# Designing a minibinder against TrkA

An arginine on a helix, just past the end of an exposed strand, was the landmark of this site on the potassium transporter TrkA. In the starting design, an 83-residue minibinder, both a loop and the end of the chain formed hydrogen bonds with it. All structures and binding effects here were computed, and would need experiments to confirm them.

Target sequence: MAGQVPITETPLPGIGTQYTLSTTAGRAISVVAGRDGVRRIAFYNVDDPDACGPGVRLTRAEALALAELLAED

Starting binder: SPPTAFYIVGYRPGSSILDVFVVKLDGDEVIFESYPVEYRSDEDLLRIREKAEREGAEFYVMPLKEAIAFAAEKLRELARQEN

Predicted complex (target, then binder):
């Protein structure tokens, strides 16, 4: 259960629901769960001038929350 | 010792875009990366494998839906790994 990690649900009329995980590092990751039962993953690069590339650092609780959003039913 | 880093390449039939997921443990934090790679030849895939090998990471290639599920599994494994 991801109750302690902030997740924003945004209805997408005609498509499904977008879940956005807001991390403590100030980065966000989005997962779109389509009405057709197809889960579509939308990742965006963290726009951090850090030379570490397109990633996010997650607490363990945030990683578990992301895993739940990515998991297939 | 259990693995702490994974490169997971997902593909879709009819698409020249590979989705690369990187899941790795760094201290008490889990690093998650996601980026596209254009697949023009096997050389593009080899380059990803070589990067994974240099980092001591495991390397997997599978259909995109399976890759996402596998990345979720590895996120859980690393988040629950002690020490």
């Amino acid at each position: 259960m991801a109750g302690q990690v902030p997740i924003t649900e945004t209805p997408l009329p005609g498509i499904g629901t977008q879940y956005t995980l807001s991390t403590t590092a100030g980065r966000a990751i989005s997962v779109v769960a389509g009405r057709d039962g197809v889960r579509r993953i939308a990742f965006y690069n963290v726009d951090d001038p850090d030379a570490c590339g397109p990633g996010v650092r997650l607490t363990r609780a945030e990683a578990l929350a992301l895993a739940e959003l990515l998991a297939e039913d | 010792s259990p693995p702490t880093a994974f490169y997971i390449v997902g593909y879709r039939p009819g698409s020249s875009i590979l989705d690369v997921f990187v899941v790795k443990l760094d201290g008490d934090e889990v690093i998650f990366e996601s980026y596209p790679v254009e697949y023009r030849s096997d050389e593009d895939l080899l380059r990803i494998r070589e990067k994974a090998e240099r980092e001591g990471a495991e390397f997997y290639v599978m259909p995109l839906k399976e890759a996402i599920a596998f990345a979720a599994e590895k996120l859980r494994e690393l988040a629950r790994q002690e020490n």

That arginine was target R60. The binder's third strand paired with target V56 and L58 and set F32 against target F43, L66 and L70, while binder D26 and E29 formed salt bridges with target R57. The binder's second helix lay across the target helix bearing L64 and A67. Each candidate was made from, and compared with, the best design so far, called the parent.

## Candidate 1

The combination R12→E, D19→N, A71→L and Q81→M was computed to be positive for binding. On the binder's second helix, L71 reached target L70, where alanine had made no lasting contact. Loop residue E12 grazed target R40, N19 stayed clear, and M81 kept the backbone hydrogen bond to target R60. Binder F32 also gained packing on target V56 and L58. Added nonpolar contact and a better charge match may have helped, but no mutation was isolated. All four were carried forward.

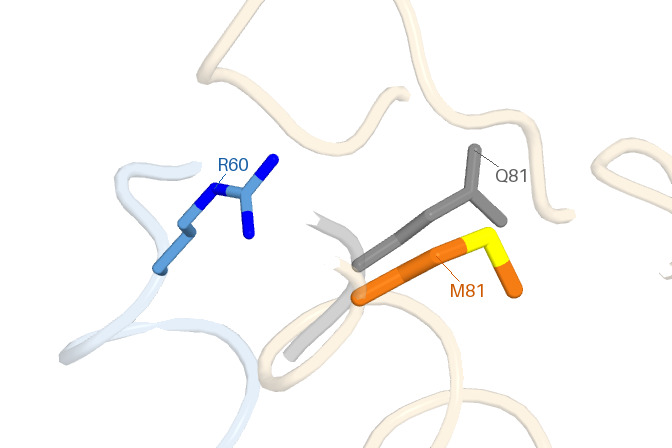
Binder Q81→M beside target R60, with the old side chain gray, the new one orange and the target blue. The close-ups each come from a single predicted structure, whose polar contacts are dashed; only those that persist from model to model count as bonds in the text.

## Candidate 2

The variant with E12→Q, D26→L, A79→I and R80→K was predicted to bind less tightly than the parent. Leucine at strand position 26 could not keep the salt bridge to target R57, and Q12 lost the light touch on target R40. Binder I79 kept alanine's contacts, but K80 and R76 no longer rested on target L64. These losses apparently outweighed gains that included a backbone hydrogen bond between binder S34 and target P54. The parent was kept.

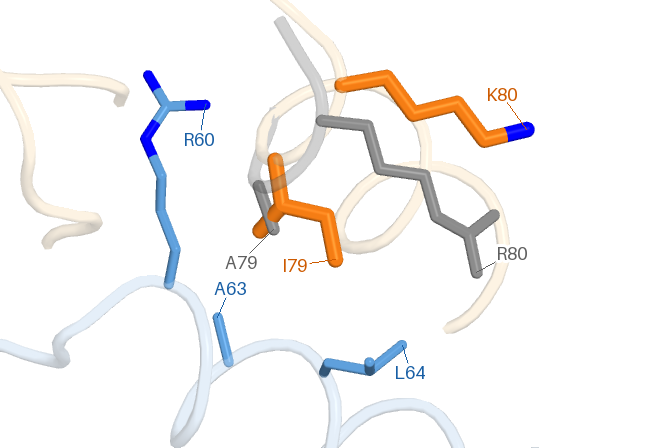
Binder A79→I and R80→K with target R60, A63 and L64.

## Candidate 3

The Y35→R mutation left predicted affinity about where it was. Tyrosine, on the binder's third strand, had lain against target P54, whereas arginine only brushed it. Aromatic rings often sit well on proline, but this pairing seemed to contribute little. The mutation was not adopted.

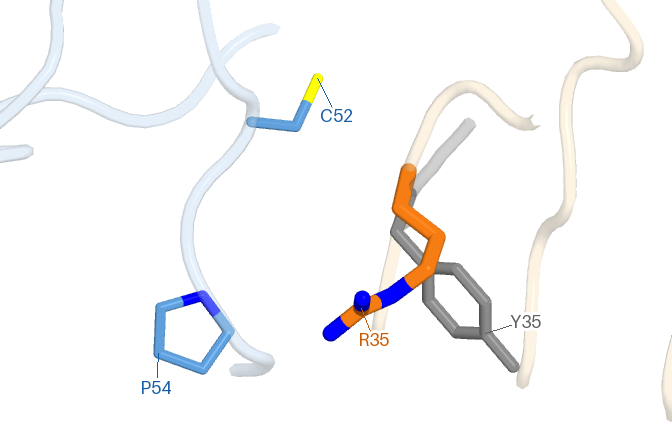
Binder Y35→R with target C52 and P54.

## Candidate 4

With F21→Y, I31→V, F32→I and R80→E, the binder was expected to hold the target much as before. On its strands, Y21 still met target I41 and V31 still met target R57. Binder I32 retained target F43, L58 and L66 but gave up packing on I29, I41 and V56. Binder E80 only skimmed the target helix, while A72 gained target L70 and N83 bonded to target R60. Gains may have masked losses, and the parent stayed.

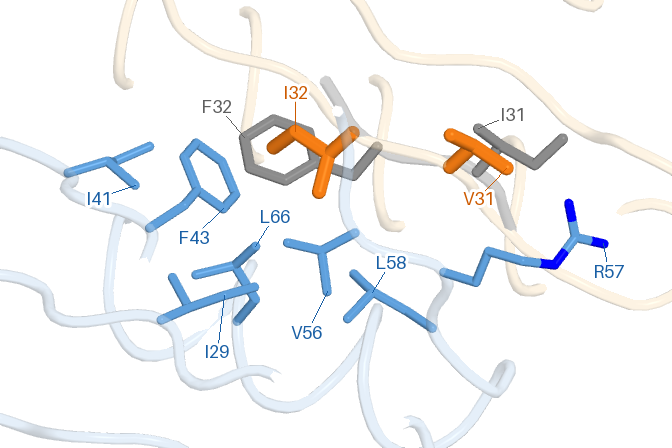
Binder F32→I and I31→V with target I29, I41, F43, V56, R57, L58 and L66.

## Candidate 5

S34→A improved predicted binding. Both side chains on this third-strand position touched target F43, but alanine came with a backbone hydrogen bond to target P54 that the parent lacked. A methyl group probably suited the aromatic neighbor better than a hydroxyl and helped the strands settle together, although serine had allowed the same bond in candidate 2. This variant became the parent.

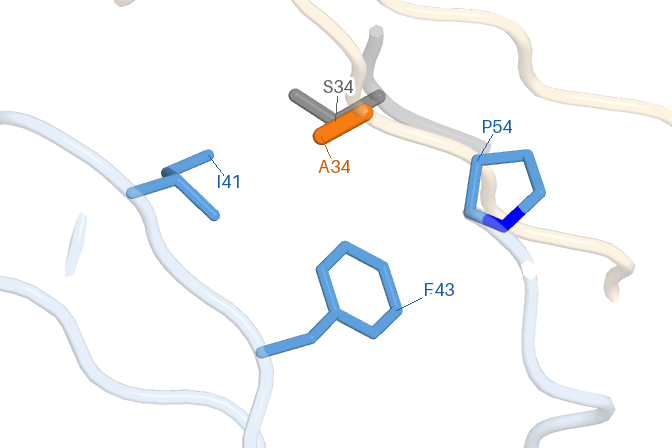
Binder S34→A with target I41, F43 and P54.

## Candidate 6

Assessed with E12→G, V22→I, A34→S and K74→A, the binder underperformed the parent in predicted binding. Restoring serine undid the previous step, and the backbone bond to target P54 disappeared. Glycine removed the salt bridge that binder E12 now made with target R40, and the second helix lost touch with target V38 and R39. Binder positions 22 and 74 had no stable contact either way, making 12 and 34 the likelier causes. The candidate was dropped.

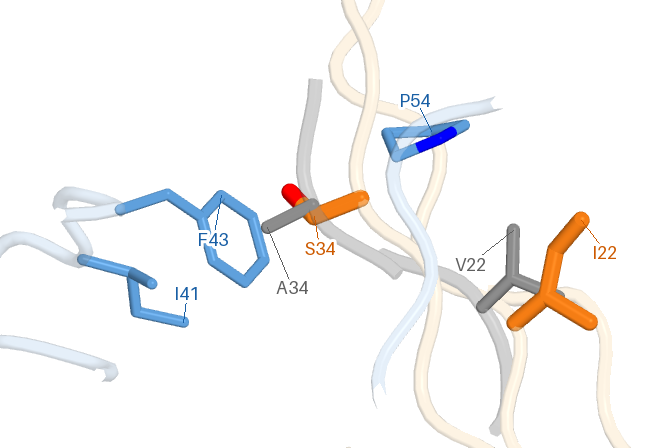
Binder A34→S and V22→I with target I41, F43 and P54.

## Candidate 7

Computed against the parent, P2→S was flat for binding. Neither proline nor serine engaged the target from this loop at the start of the binder, so any added flexibility presumably went unfelt at the interface. Proline was retained.

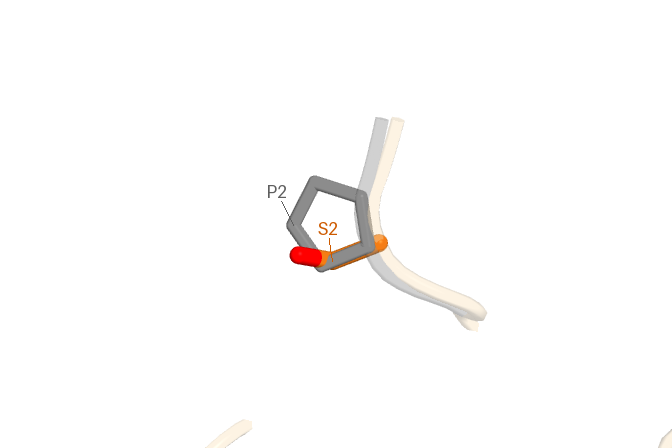
Binder P2→S, with no target residue near enough to draw.

## Candidate 8

The variant carrying binder mutations R40→G, E43→A, R76→E and E82→D was modelled to bind about as tightly as the parent. Of these positions, only 76 on the second helix touched the target, and glutamate there kept target L64 while losing A67. Packing also lapsed between binder A34 and target F43, and between binder L64 and target V38, at no evident cost. Nothing was carried forward.

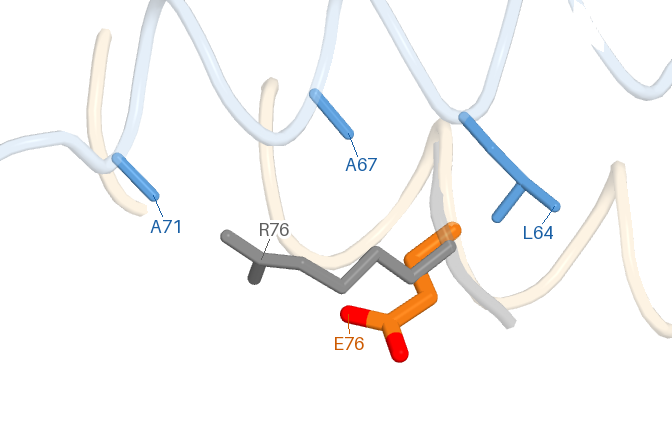
Binder R76→E with target L64, A67 and A71.

## Candidate 9

On its own, R76→E spared predicted affinity. Glutamate again rested on target L64 and no longer reached A67. Since reversing the charge changed so little, arginine had probably been offering only its hydrocarbon stem to this nonpolar patch. The parent kept R76.

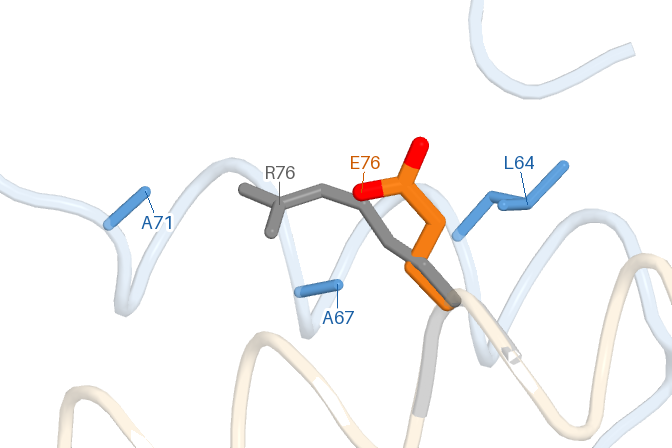
The single binder mutation R76→E near target L64, A67 and A71.

## Candidate 10

With S16→D in place, the binder was predicted to bind as before. This loop position made no lasting target contact as serine or aspartate, so the new negative charge apparently had nothing to pair with or repel. Serine stayed.

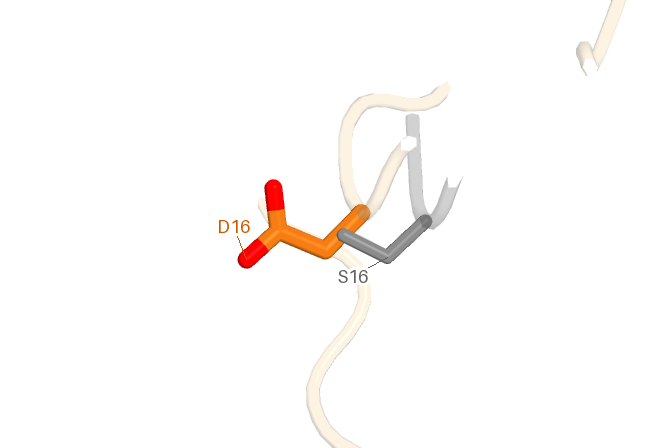
Binder S16→D, with no target residue close enough to show.

## Candidate 11

Together, V30→A, A34→L, A72→N and M81→I severely impaired predicted binding. Binder A30 kept its strand pairing with target L58 but fell short of A63. Binder L34 reached target I41 as well as F43, yet lost the backbone bond to P54, perhaps because its bulk held the strands apart. Binder N72 put a polar amide against target A67, and binder residues 28 and 81 lost their backbone bonds to target R60. The damage could not be assigned to one mutation, and all were discarded.

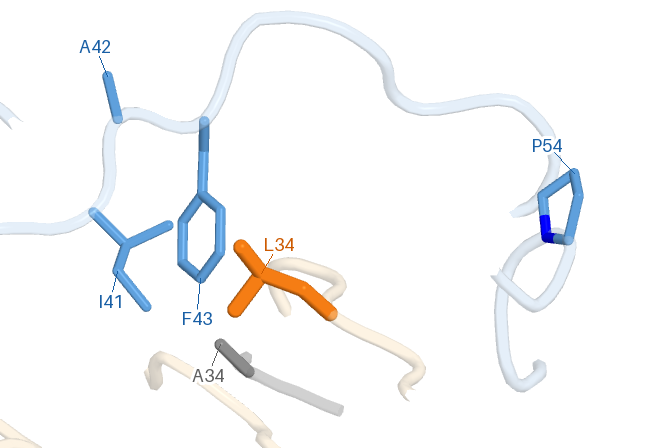
Binder A34→L with target I41, A42, F43 and P54.

## Candidate 12

Assessed with E82→D alone, the binder performed like the parent in the calculations. The mutation shortened an acidic side chain in the binder's tail, and neither version held on to the target, as in candidate 8. The parent was unchanged.

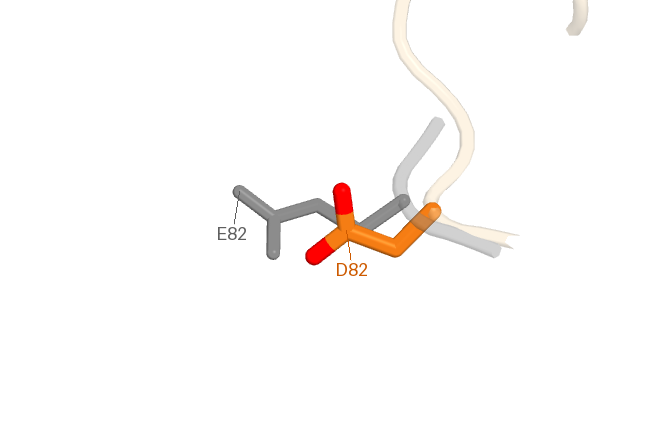
Binder E82→D, with no target residue within drawing range.

## Candidate 13

The set E12→D, L25→K, D28→P and N83→M was computed to be neutral for binding. Binder D12 preserved the salt bridge to target R40 and was no longer close to the like-charged target D36. Hydrogen bonds to target R60 vanished from binder positions 28, 81 and 83, as did the faint touch from 25, while binder N19 and E29 gained packing on target F43 and L58, respectively. Some bonds around target R60 thus seemed dispensable or replaceable. The set was not adopted.

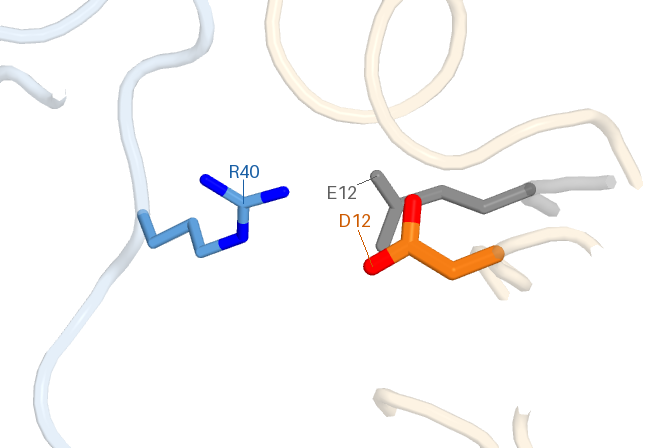
Binder E12→D with target R40.

## Candidate 14

The complex containing N19→E, F32→L, A34→S and M81→L was predicted to be far weaker than the parent's. Binder F32 had nestled among target I29, I41, F43, V56, L58 and L66, whereas leucine kept the strand pairing but packed only against F43. Binder S34 retained the bond to target P54 this time, and E19 stayed off the interface. Binder L81 still bonded to target R60, though D28 no longer did. An underfilled pocket was the likeliest explanation, without being isolated. The parent stood.

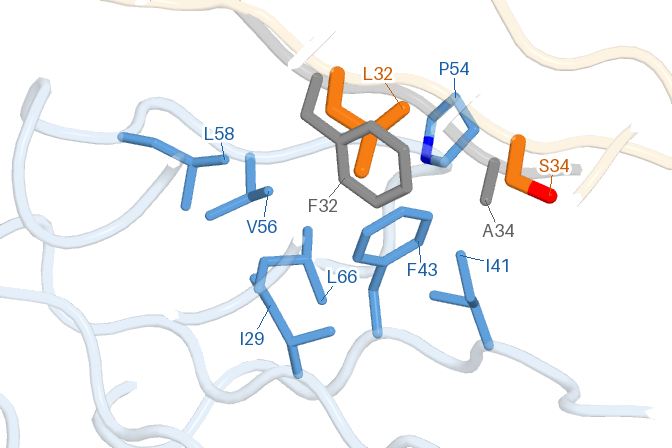
Binder F32→L and A34→S with target I29, I41, F43, P54, V56, L58 and L66.

## Candidate 15

The E12→Y mutation compromised predicted affinity. Glutamate in this binder loop had paired with target R40 despite the nearby acidic D36, while tyrosine found no stable partner. Binder L64 also came away from target V38. Alongside the tolerated aspartate in candidate 13, this single change suggested that the salt bridge was worth more than the neighboring repulsion cost. E12 was kept.

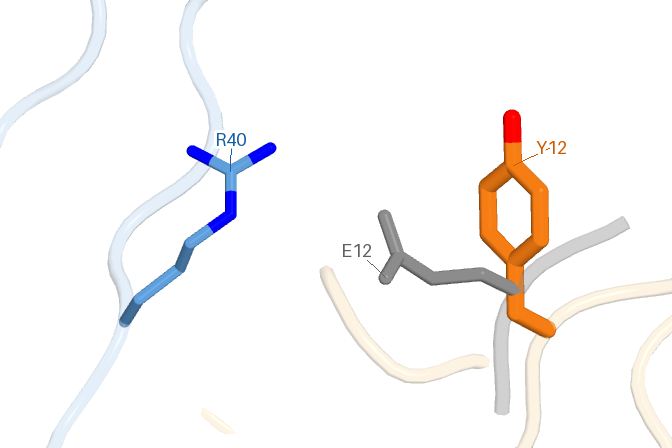
Binder E12→Y with target R40.

## Candidate 16

Once F21→R, D26→Y, L71→V and L75→F were introduced, the binder was expected to bind far more loosely. It could not be placed reliably on the target, so no new contacts could explain the result. In the parent, F21 had covered target I41, D26 had paired with target R57, and L71 and L75 had lined the target helix at L66, A67 and L70. A charge on a nonpolar patch, a lost salt bridge and a poorer helix fit were all plausible causes. None of the mutations was retained.

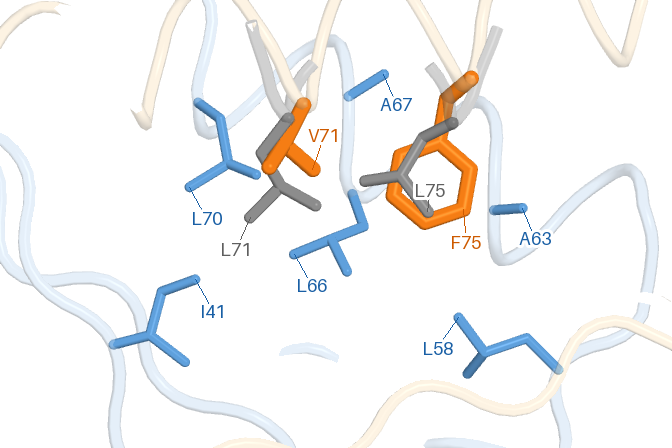
Binder L75→F and L71→V, laid onto the parent's pose, with target I41, L58, A63, L66, A67 and L70.

## Candidate 17

A72→Q made no clear difference to modelled binding. From the binder's second helix, glutamine kept alanine's contact with target A67 and extended to target L70 and A71, while binder R76 lost target A67. The extra reach may simply have traded one surface contact for another. Alanine remained.

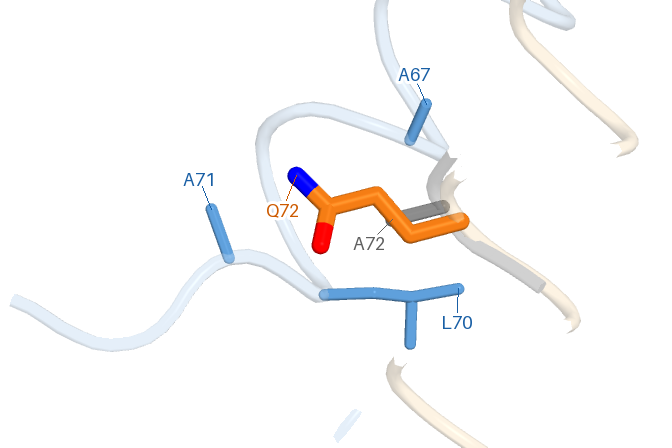
Binder A72→Q with target A67, L70 and A71.

## Candidate 18

Evaluated with E29→Q, F32→V, A34→M and A79→Y, the binder fell far below the parent in predicted binding. Binder V32 packed only against target F43, echoing leucine in candidate 14, and Q29 reduced a salt bridge with target R57 to a hydrogen bond. Binder Y79 lost the backbone bond to target R60, and E12 parted from target R40. Binder M34 kept the bond to target P54 and added target I41 and A42, apparently without compensating. The candidate was set aside.

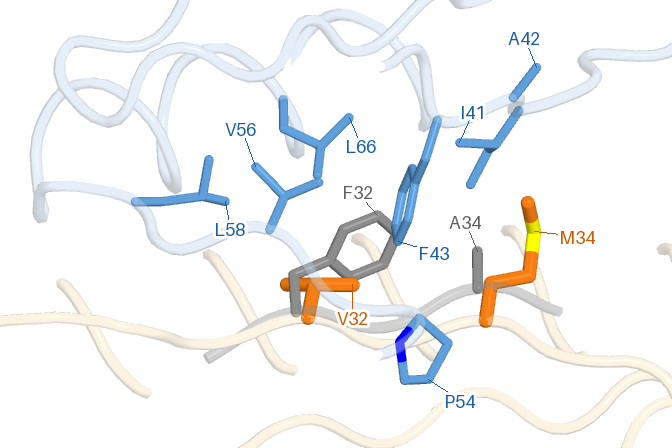
Binder F32→V and A34→M with target I41, A42, F43, P54, V56, L58 and L66.

## Candidate 19

Computed against the parent, binder L64→P was negative for binding. Leucine on the second helix had rested on target V38, and proline made no lasting contact. That packing had lapsed harmlessly in candidates 8 and 13, but here binder I68 also left target R39, and E12 lost its salt bridge to target R40. Proline, lacking a backbone amide hydrogen, may have distorted the helix and shifted this flank. Leucine was retained.

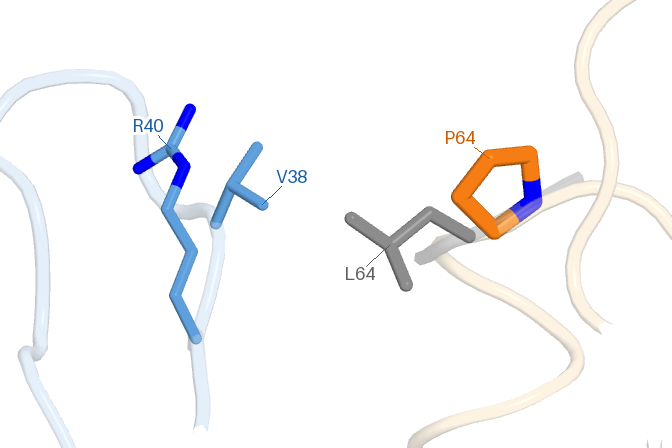
Binder L64→P with target V38 and R40.

## The final design and what the target favored

The best design was candidate 5, which carried R12→E, D19→N, S34→A, A71→L and Q81→M. Its predicted binding was far better than the starting design's, and its interface was modelled with confidence.

Final binder: SPPTAFYIVGYEPGSSILNVFVVKLDGDEVIFEAYPVEYRSDEDLLRIREKAEREGAEFYVMPLKEAIAFLAEKLRELARMEN

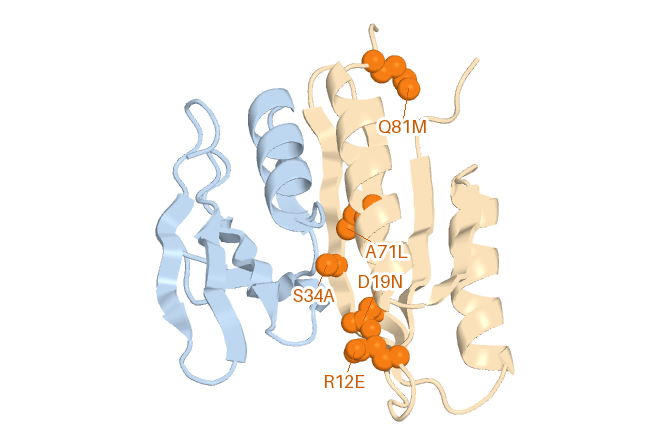
The final complex, with the target pale blue, the binder pale orange and side chains that differ from the start as orange spheres.

The predictions favored a binder strand paired through positions 30, 32 and 34 with target L58, V56 and P54. Phenylalanine at binder position 32 filled the adjoining hydrophobic pocket most fully. Isoleucine was tolerated in one combination, while leucine and valine appeared only in much poorer ones. At position 34, beside target F43, alanine beat serine directly; larger residues were tried only within sets that fared badly.

Around that strand, the predictions favored nonpolar binder side chains: F21 on target I41, V30 on target A63, and I68, L71 and L75 along the target helix, although their separate contributions were untested. They also favored an acid at binder position 12 for target R40 and, less directly, acids at 26 and 29 for target R57. The hydrogen bonds around target R60 tolerated some rearrangement, and the substitutions tried at binder positions 2, 16, 35, 76 and 82 offered no gain. The changes to avoid, as far as the predictions showed, were underfilling the pocket at binder position 32, removing those acids and putting proline at position 64 of the binder's second helix.